User: The target is the enamine deaminase RidA from Actinomycetes.

Target sequence: MSTENGTSAGAGTGSGAKAPAGAGSGAGTGVGRNARTDAGSGEDGAAAGPRGGATAHLERINPPHLAPPTGFSHAVRATAGTMVFLAGQTALDGSGRIVGDGIVEQFERALTNLLEVAAAAGARPSDLAKLTVFAVDVADYRRRARDLGAVWKRLVGSDYPAMAVIGTTRLWDETALVEIEGIAVVR

Starting minibinder sequence: GNRTAHIFQFKFPLTYTNKKGEEKTVTVYISMYALKEEGDDGYDVDYNVFVESDDDDYNDDDEKIVLKIADKIVDKLIKLVIKELKQ

The two are predicted to dock like this:
């Protein structure tokens, strides 16, 4: 599915997680799974299964009369857990340099950094409740929506937070193209 | 809460035979999160399998074949990850 719908500023449109379109190759499919390895339970642990139920403390709410969500949830209700406020992340490496020649590469690094911060607070990707993406060039972001969606599916899967993509003139680092901030809820 | 999360990421080529008997290769990405609550003896492993193909003919039947192979690899990777964490 193409991700051409939605505009960045204030519209709440999803990132590039929309269904692929175009020249065929490069399209990816993601399958989220959960397994538990529990020393006390015998048969539990390592069993693979669909991930959906693992986030029961976060309810994805998508009213049927609104435009179908593409790469985001219209709302996420947290029913239990501890809030984790995630500072904005850019494509910084360990030496403080922005890495990645374009928006897709920088988005992947920024999201990886955000997920590492979330993990340090005990959050898995499905615990992300709300994200805001700041992009210097929203037209470029929209143009690369399919590739950005593939990155999302590789790193997060199909669990979408409530999200907005917002245009800005410049980020703190002159070469940063994208910044991602958010909130996770850890049960 | 004192929950810890450890991230492990894997990327590898995977060769399979499609329904026509042709050998094909895809790229498989696996992201794993091993979660442990303070006081627990075991880990809860959450993972995501993502398959990327350059082949225009890659279809749902191909995906089913690839995911069956990937599931067996995931089982082995989970064991390796848990062994690493228990050092």

Every structure and binding outcome discussed here is computed rather than measured. How does the binder mutant Y33L+L35D+V45F+D54T compare with the start?

Advisor: It ranks lower, so the start remains the reference. Binder Y33 and L35 originally rest against target P125 and R124, while binder V45 pairs its backbone with target A35. The mutant cannot be placed reliably, and no single mutation can be blamed.

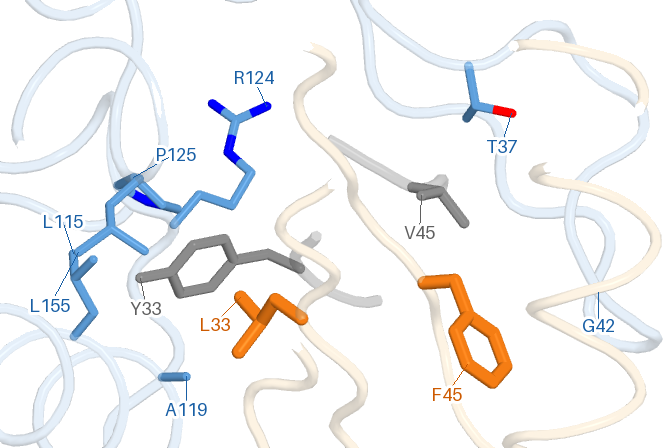
V45F and Y33L near target T37 and P125, with old side chains gray, new ones orange and target residues blue. These views use one predicted model apiece and draw its polar contacts as dashes; the text follows the consensus of the predictions, so the two can differ.

User: What about Y47W+E63W?

Advisor: It ranks about level with the reference, which stays. Binder W47 keeps the backbone pairing with target R33, and binder W63 trades a hydrogen bond to target T29 for wider contact along T29 to V31. Losses elsewhere, including binder R3's salt bridge to target D127, may offset that gain.

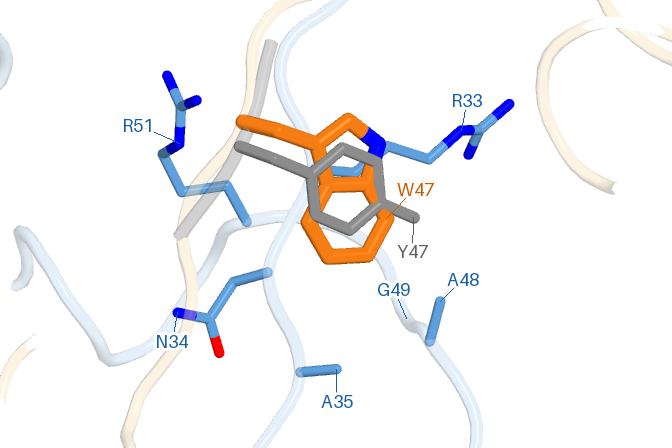
Y47W beside target R33, N34, A35 and A48.

User: What does A5G do?

Advisor: It is predicted to stabilize the complex and becomes the reference. In the binder's first strand, A5 lies against target A119 and G122. With glycine there, binder G5 and R3 form backbone hydrogen bonds to those two residues, respectively. Removing the methyl group probably lets the main chains approach.

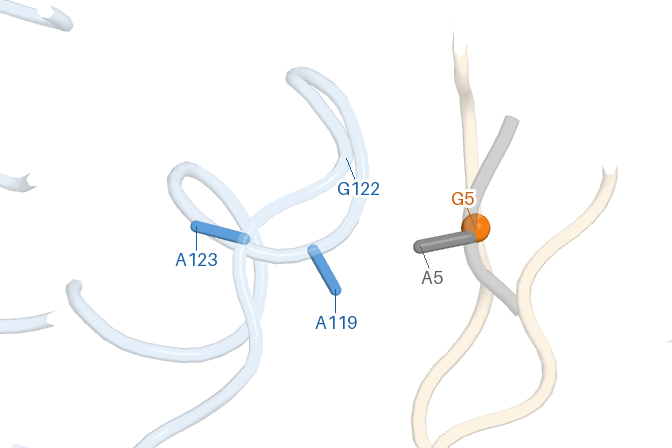
A5G beside target A119 and G122.

User: And R3M+G5Q?

Advisor: This mutant scores far below the reference and has no dependable placement. Methionine cannot keep binder R3's salt bridge to target D127, and glutamine may crowd target A119, but their effects are not separated.

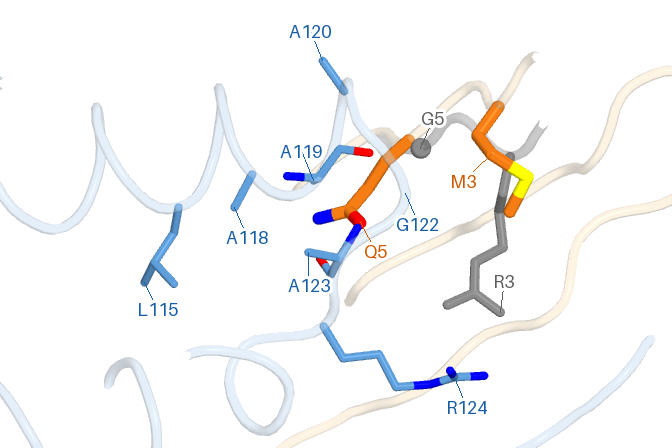
R3M+G5Q laid onto the reference pose, near target A119, G122 and R124.

User: How does Y29T+L35I+D40L+F50V fare?

Advisor: It is expected to be a much weaker binder, with an uncertain position. In the reference, binder Y29 and F50 both lean on target R154, and binder D40 forms a salt bridge with target R36. Removing both rings and the charge plausibly strips away that support.

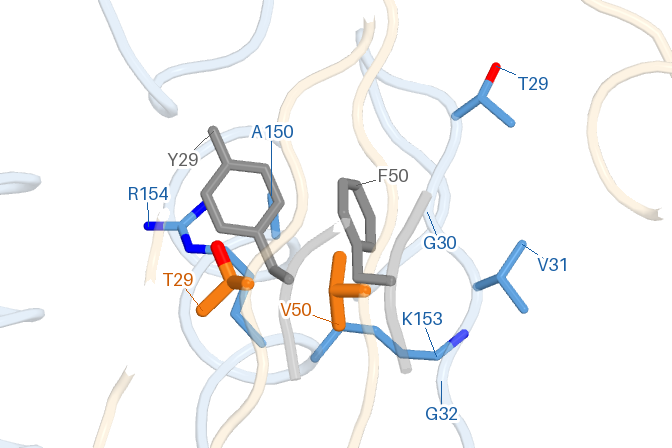
F50V and Y29T near target K153 and R154.

User: What happens with G5A+I82V?

Advisor: It ranks lower. Binder V82, in the helix, makes fuller contact with target T37, but the backbone pairing with target A119 and G122 disappears as alanine returns. That mirrors A5G and points to position 5.

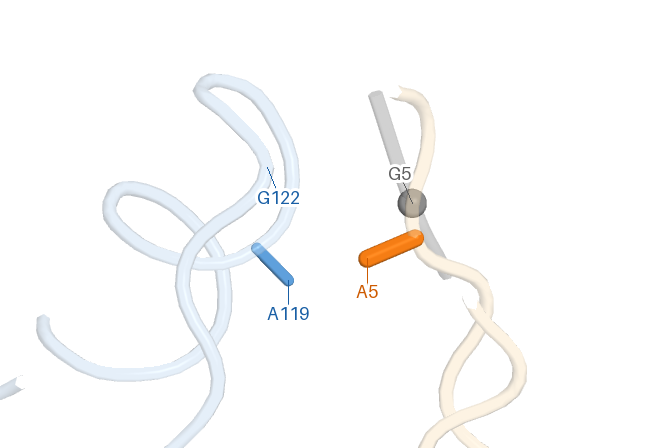
G5A beside target A119 and G122.

User: And Y33K+D46E?

Advisor: The pair is predicted to destabilize the complex greatly, leaving no trustworthy arrangement. Binder Y33 normally touches target P125 and hydrogen-bonds to the target's L155 backbone, while binder D46 pairs with target R124. Lysine may sit poorly near that arginine, or the longer glutamate may misplace its charge.

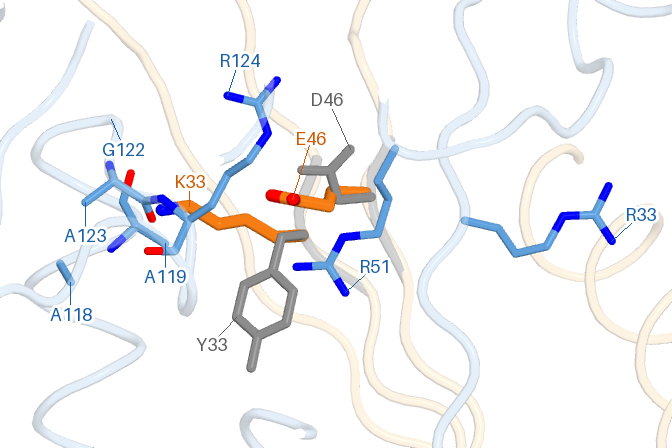
D46E and Y33K laid onto the reference pose, near target R51 and R124.

User: What does V51L do?

Advisor: The ranking is essentially unchanged, and valine stays. Binder V51, in the third strand, only grazes target A27 to T29. Leucine shows a backbone hydrogen bond to target T29, but valine makes that bond in the starting design too.

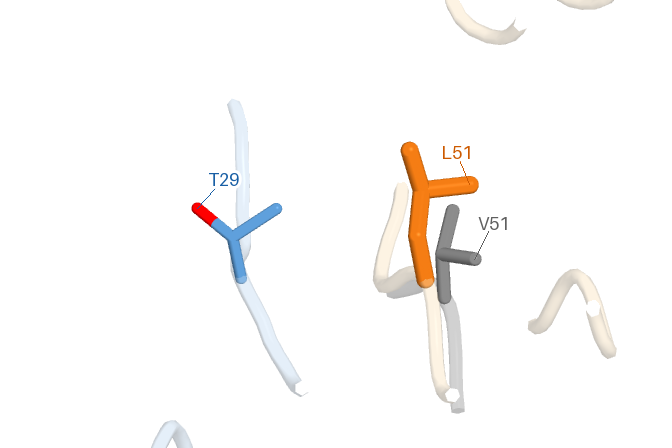
V51L beside target T29.

User: How about G5L+D71Y?

Advisor: It scores below the reference. Binder L5 touches target A119, G122 and R124, but the backbone pairing there is lost. Binder Y71 replaces a salt bridge to target R33 with a hydrogen bond and packing. The added contact apparently fails to repay those losses.

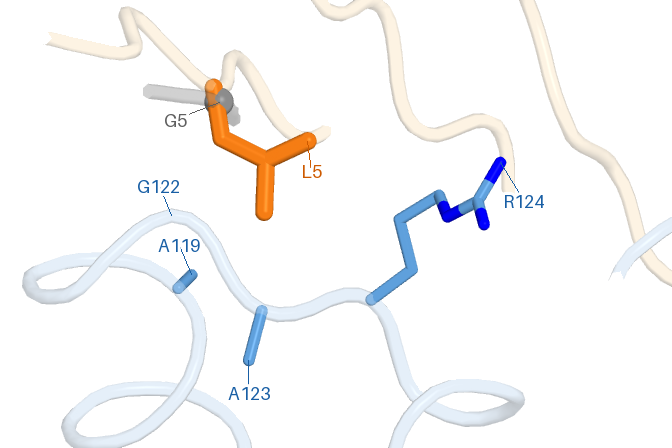
G5L beside target A119, G122 and R124.

User: And I7L+Y29K+G42H+V51Y?

Advisor: It ranks far lower, and its placement is unresolved. One suspect is Y29K, which replaces a ring lying on target R154 with a like charge, though any of the four could contribute.

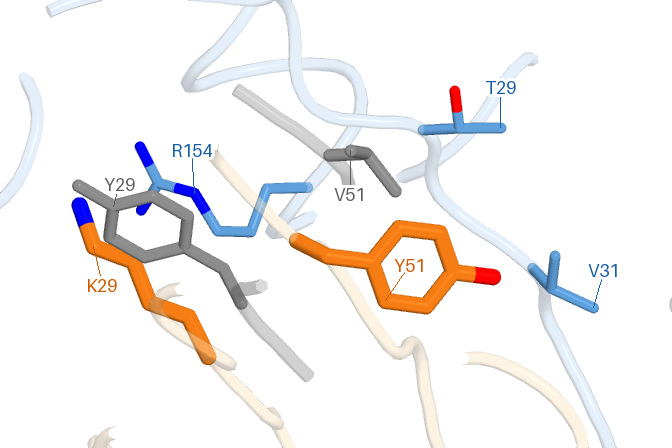
V51Y and Y29K near target T29, V31 and R154.

User: What about V45Y alone?

Advisor: A weaker binder is expected. The binder shifts, position 45 loses its backbone pairing with target A35, and tyrosine merely brushes target T37 and D38. A large ring seems to disturb this strand, consistent with the earlier mutant containing V45F.

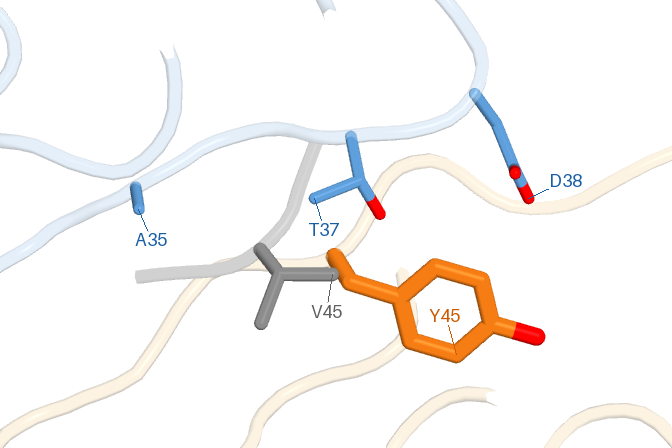
V45Y near target A35, T37 and D38.

User: What does D60K do?

Advisor: It scores above the reference and is carried forward with A5G. Neither residue at this helix position contacts the target steadily. Binder S31 and Y33 gain contacts with target L155 and L115, but how the mutation produces this is unclear.

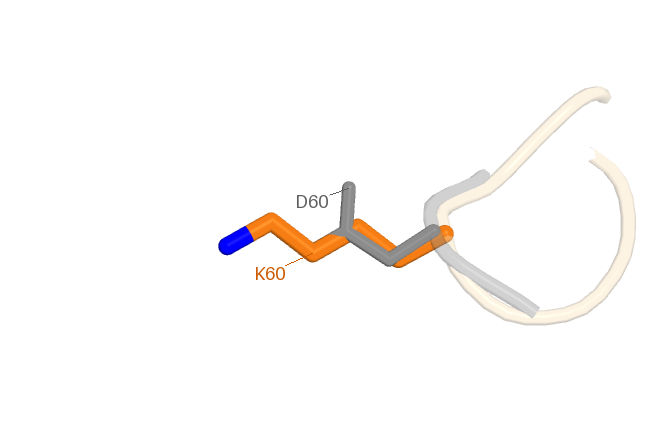
D60K, with no target residue close enough to be drawn.

User: And Y47L?

Advisor: It is predicted to destabilize the complex. Leucine keeps the backbone pairing and side-chain contact with target R33 but no longer reaches target A48. An aromatic ring's reach probably matters, since tyrosine and tryptophan both span that gap.

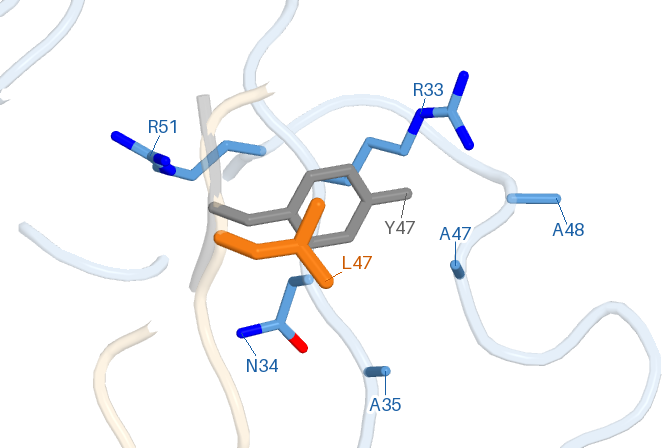
Y47L near target R33 and A48.

User: How does V49I+F50Y fare?

Advisor: It ranks higher and becomes the reference. Binder I49 retains the backbone pairing with target V31. Like phenylalanine, Y50 lies against target K153 and R154, and it adds a hydrogen bond to the target's G28 backbone. The new hydroxyl may help, although neither mutation is tested alone.

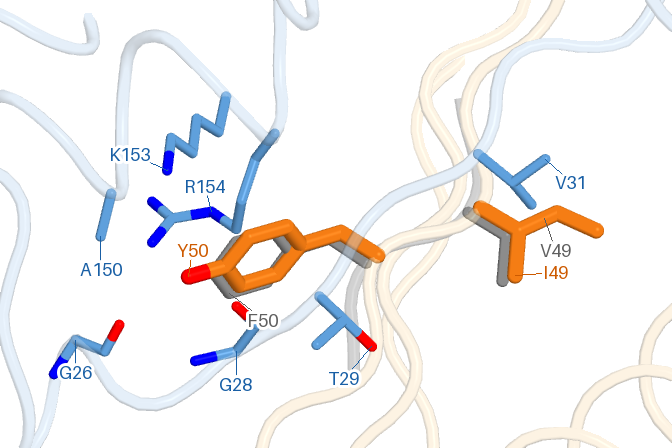
F50Y and V49I near target G28, V31, K153 and R154.

User: What about H6K+Y33V+E63F+K86R?

Advisor: This mutant is expected to be a stronger binder, and all four mutations are kept. Binder F63 exchanges a hydrogen bond to target T29 for packing along T29 to V31. Binder R86 hydrogen-bonds to the target's D38 backbone, where lysine only skims target A39. Binder V33 gives up tyrosine's firm contacts, and position 6 stays peripheral. The helix mutations look like the gains, but that is an inference.

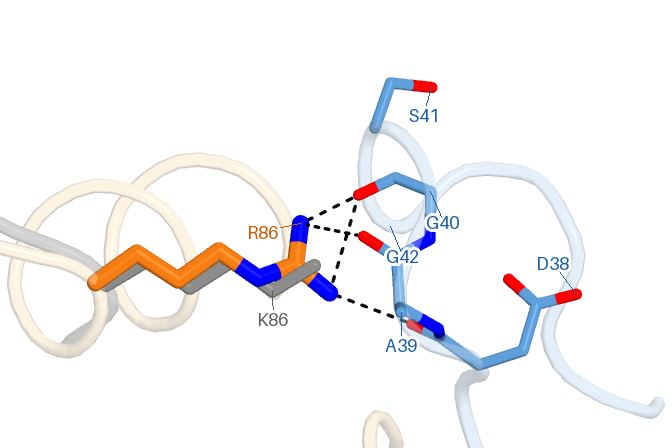
K86R beside target D38 and A39.

User: And I7L+G42N?

Advisor: It scores about the same, so the reference stands. Leucine covers target L115 and E116 just as isoleucine does. In a binder loop where glycine makes little contact, N42 settles against target T37 and D38 and bonds to the target's A39 backbone, without evident benefit.

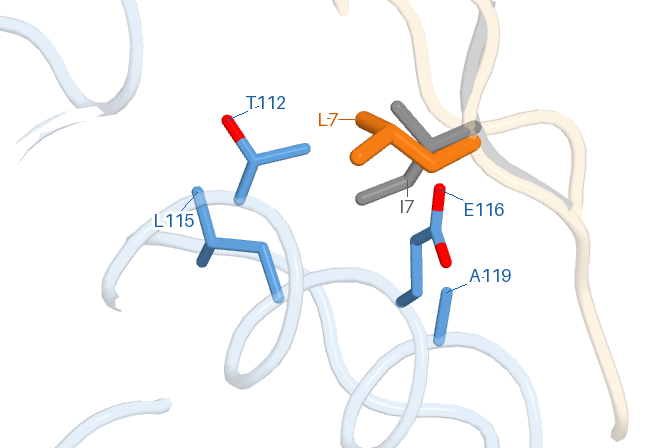
I7L beside target L115 and E116.

User: What does N48E do?

Advisor: It ranks far lower. Binder N48 hydrogen-bonds to the backbone of target K153 and R154, whereas the mutant docks differently, with E48 near target N34 and S126. Asparagine can donate hydrogen bonds to backbone carbonyls and charged glutamate cannot, which likely explains the drop.

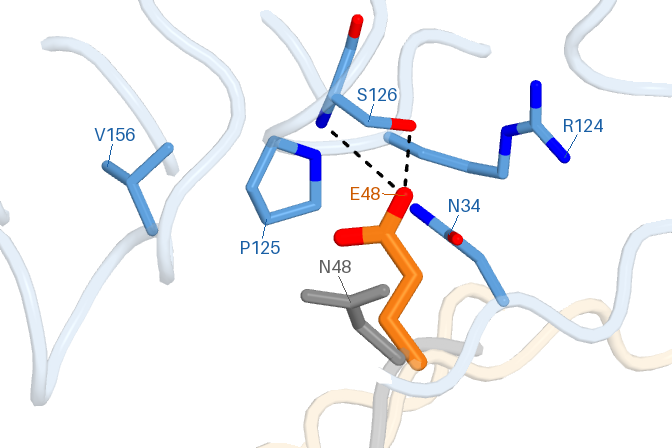
N48E near target N34 and S126, with the old binder laid onto the new pose.

User: And G42N alone?

Advisor: Predicted stability hardly changes, and glycine stays. Asparagine again adds contacts with target T37 to A39. Those contacts do not explain the flat result, though losing glycine's flexibility might offset them.

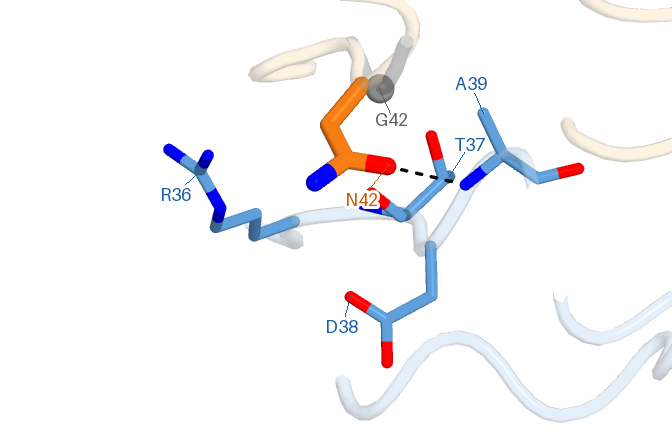
G42N beside target T37, D38 and A39.

User: Which design is best overall?

Advisor: The one carrying A5G+H6K+Y33V+V49I+F50Y+D60K+E63F+K86R. It ranks far higher than the start, and its interface is predicted with confidence.

Its sequence: GNRTGKIFQFKFPLTYTNKKGEEKTVTVYISMVALKEEGDDGYDVDYNIYVESDDDDYNKDDFKIVLKIADKIVDKLIKLVIKELRQ

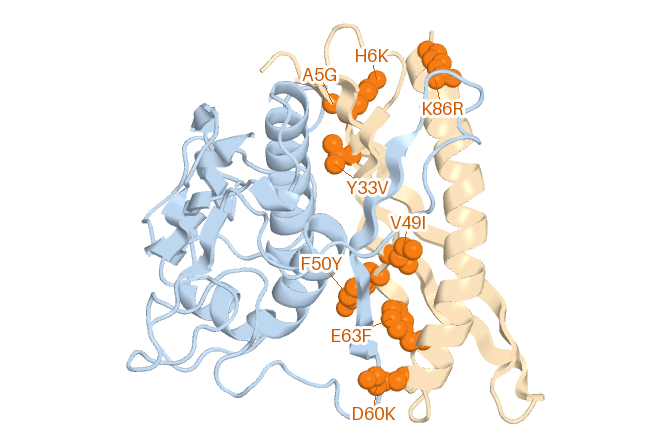
The whole final complex, with the target pale blue, the binder pale orange and side chains that differ from the start as orange spheres.

User: What does this target want from a binder?

Advisor: The predictions favor an extended strand, with binder positions 43, 45, 47, 49 and 51 pairing backbones with target T37, A35, R33, V31 and T29. Along it, they prefer compact valine at 45, an aromatic at 47 and asparagine at 48, and the best design keeps rings at 29 and 50 against target R154. At a second patch, binder G5 allows a close approach to target A119, beside an aliphatic residue at 7.

Complementary charges also persist: binder D40, D46 and D71 meet target R36, R51 and R33, and binder R3 meets target D127. Binder K60 is favored for unclear reasons, while I49, Y50, F63 and R86 are supported only in combination with other mutations.

The predictions argue against even a methyl group at binder position 5, a bulky ring at 45, leucine at 47 and glutamate at 48. Less certainly, they disfavor lysine at 29 or 33, close to the target's arginines.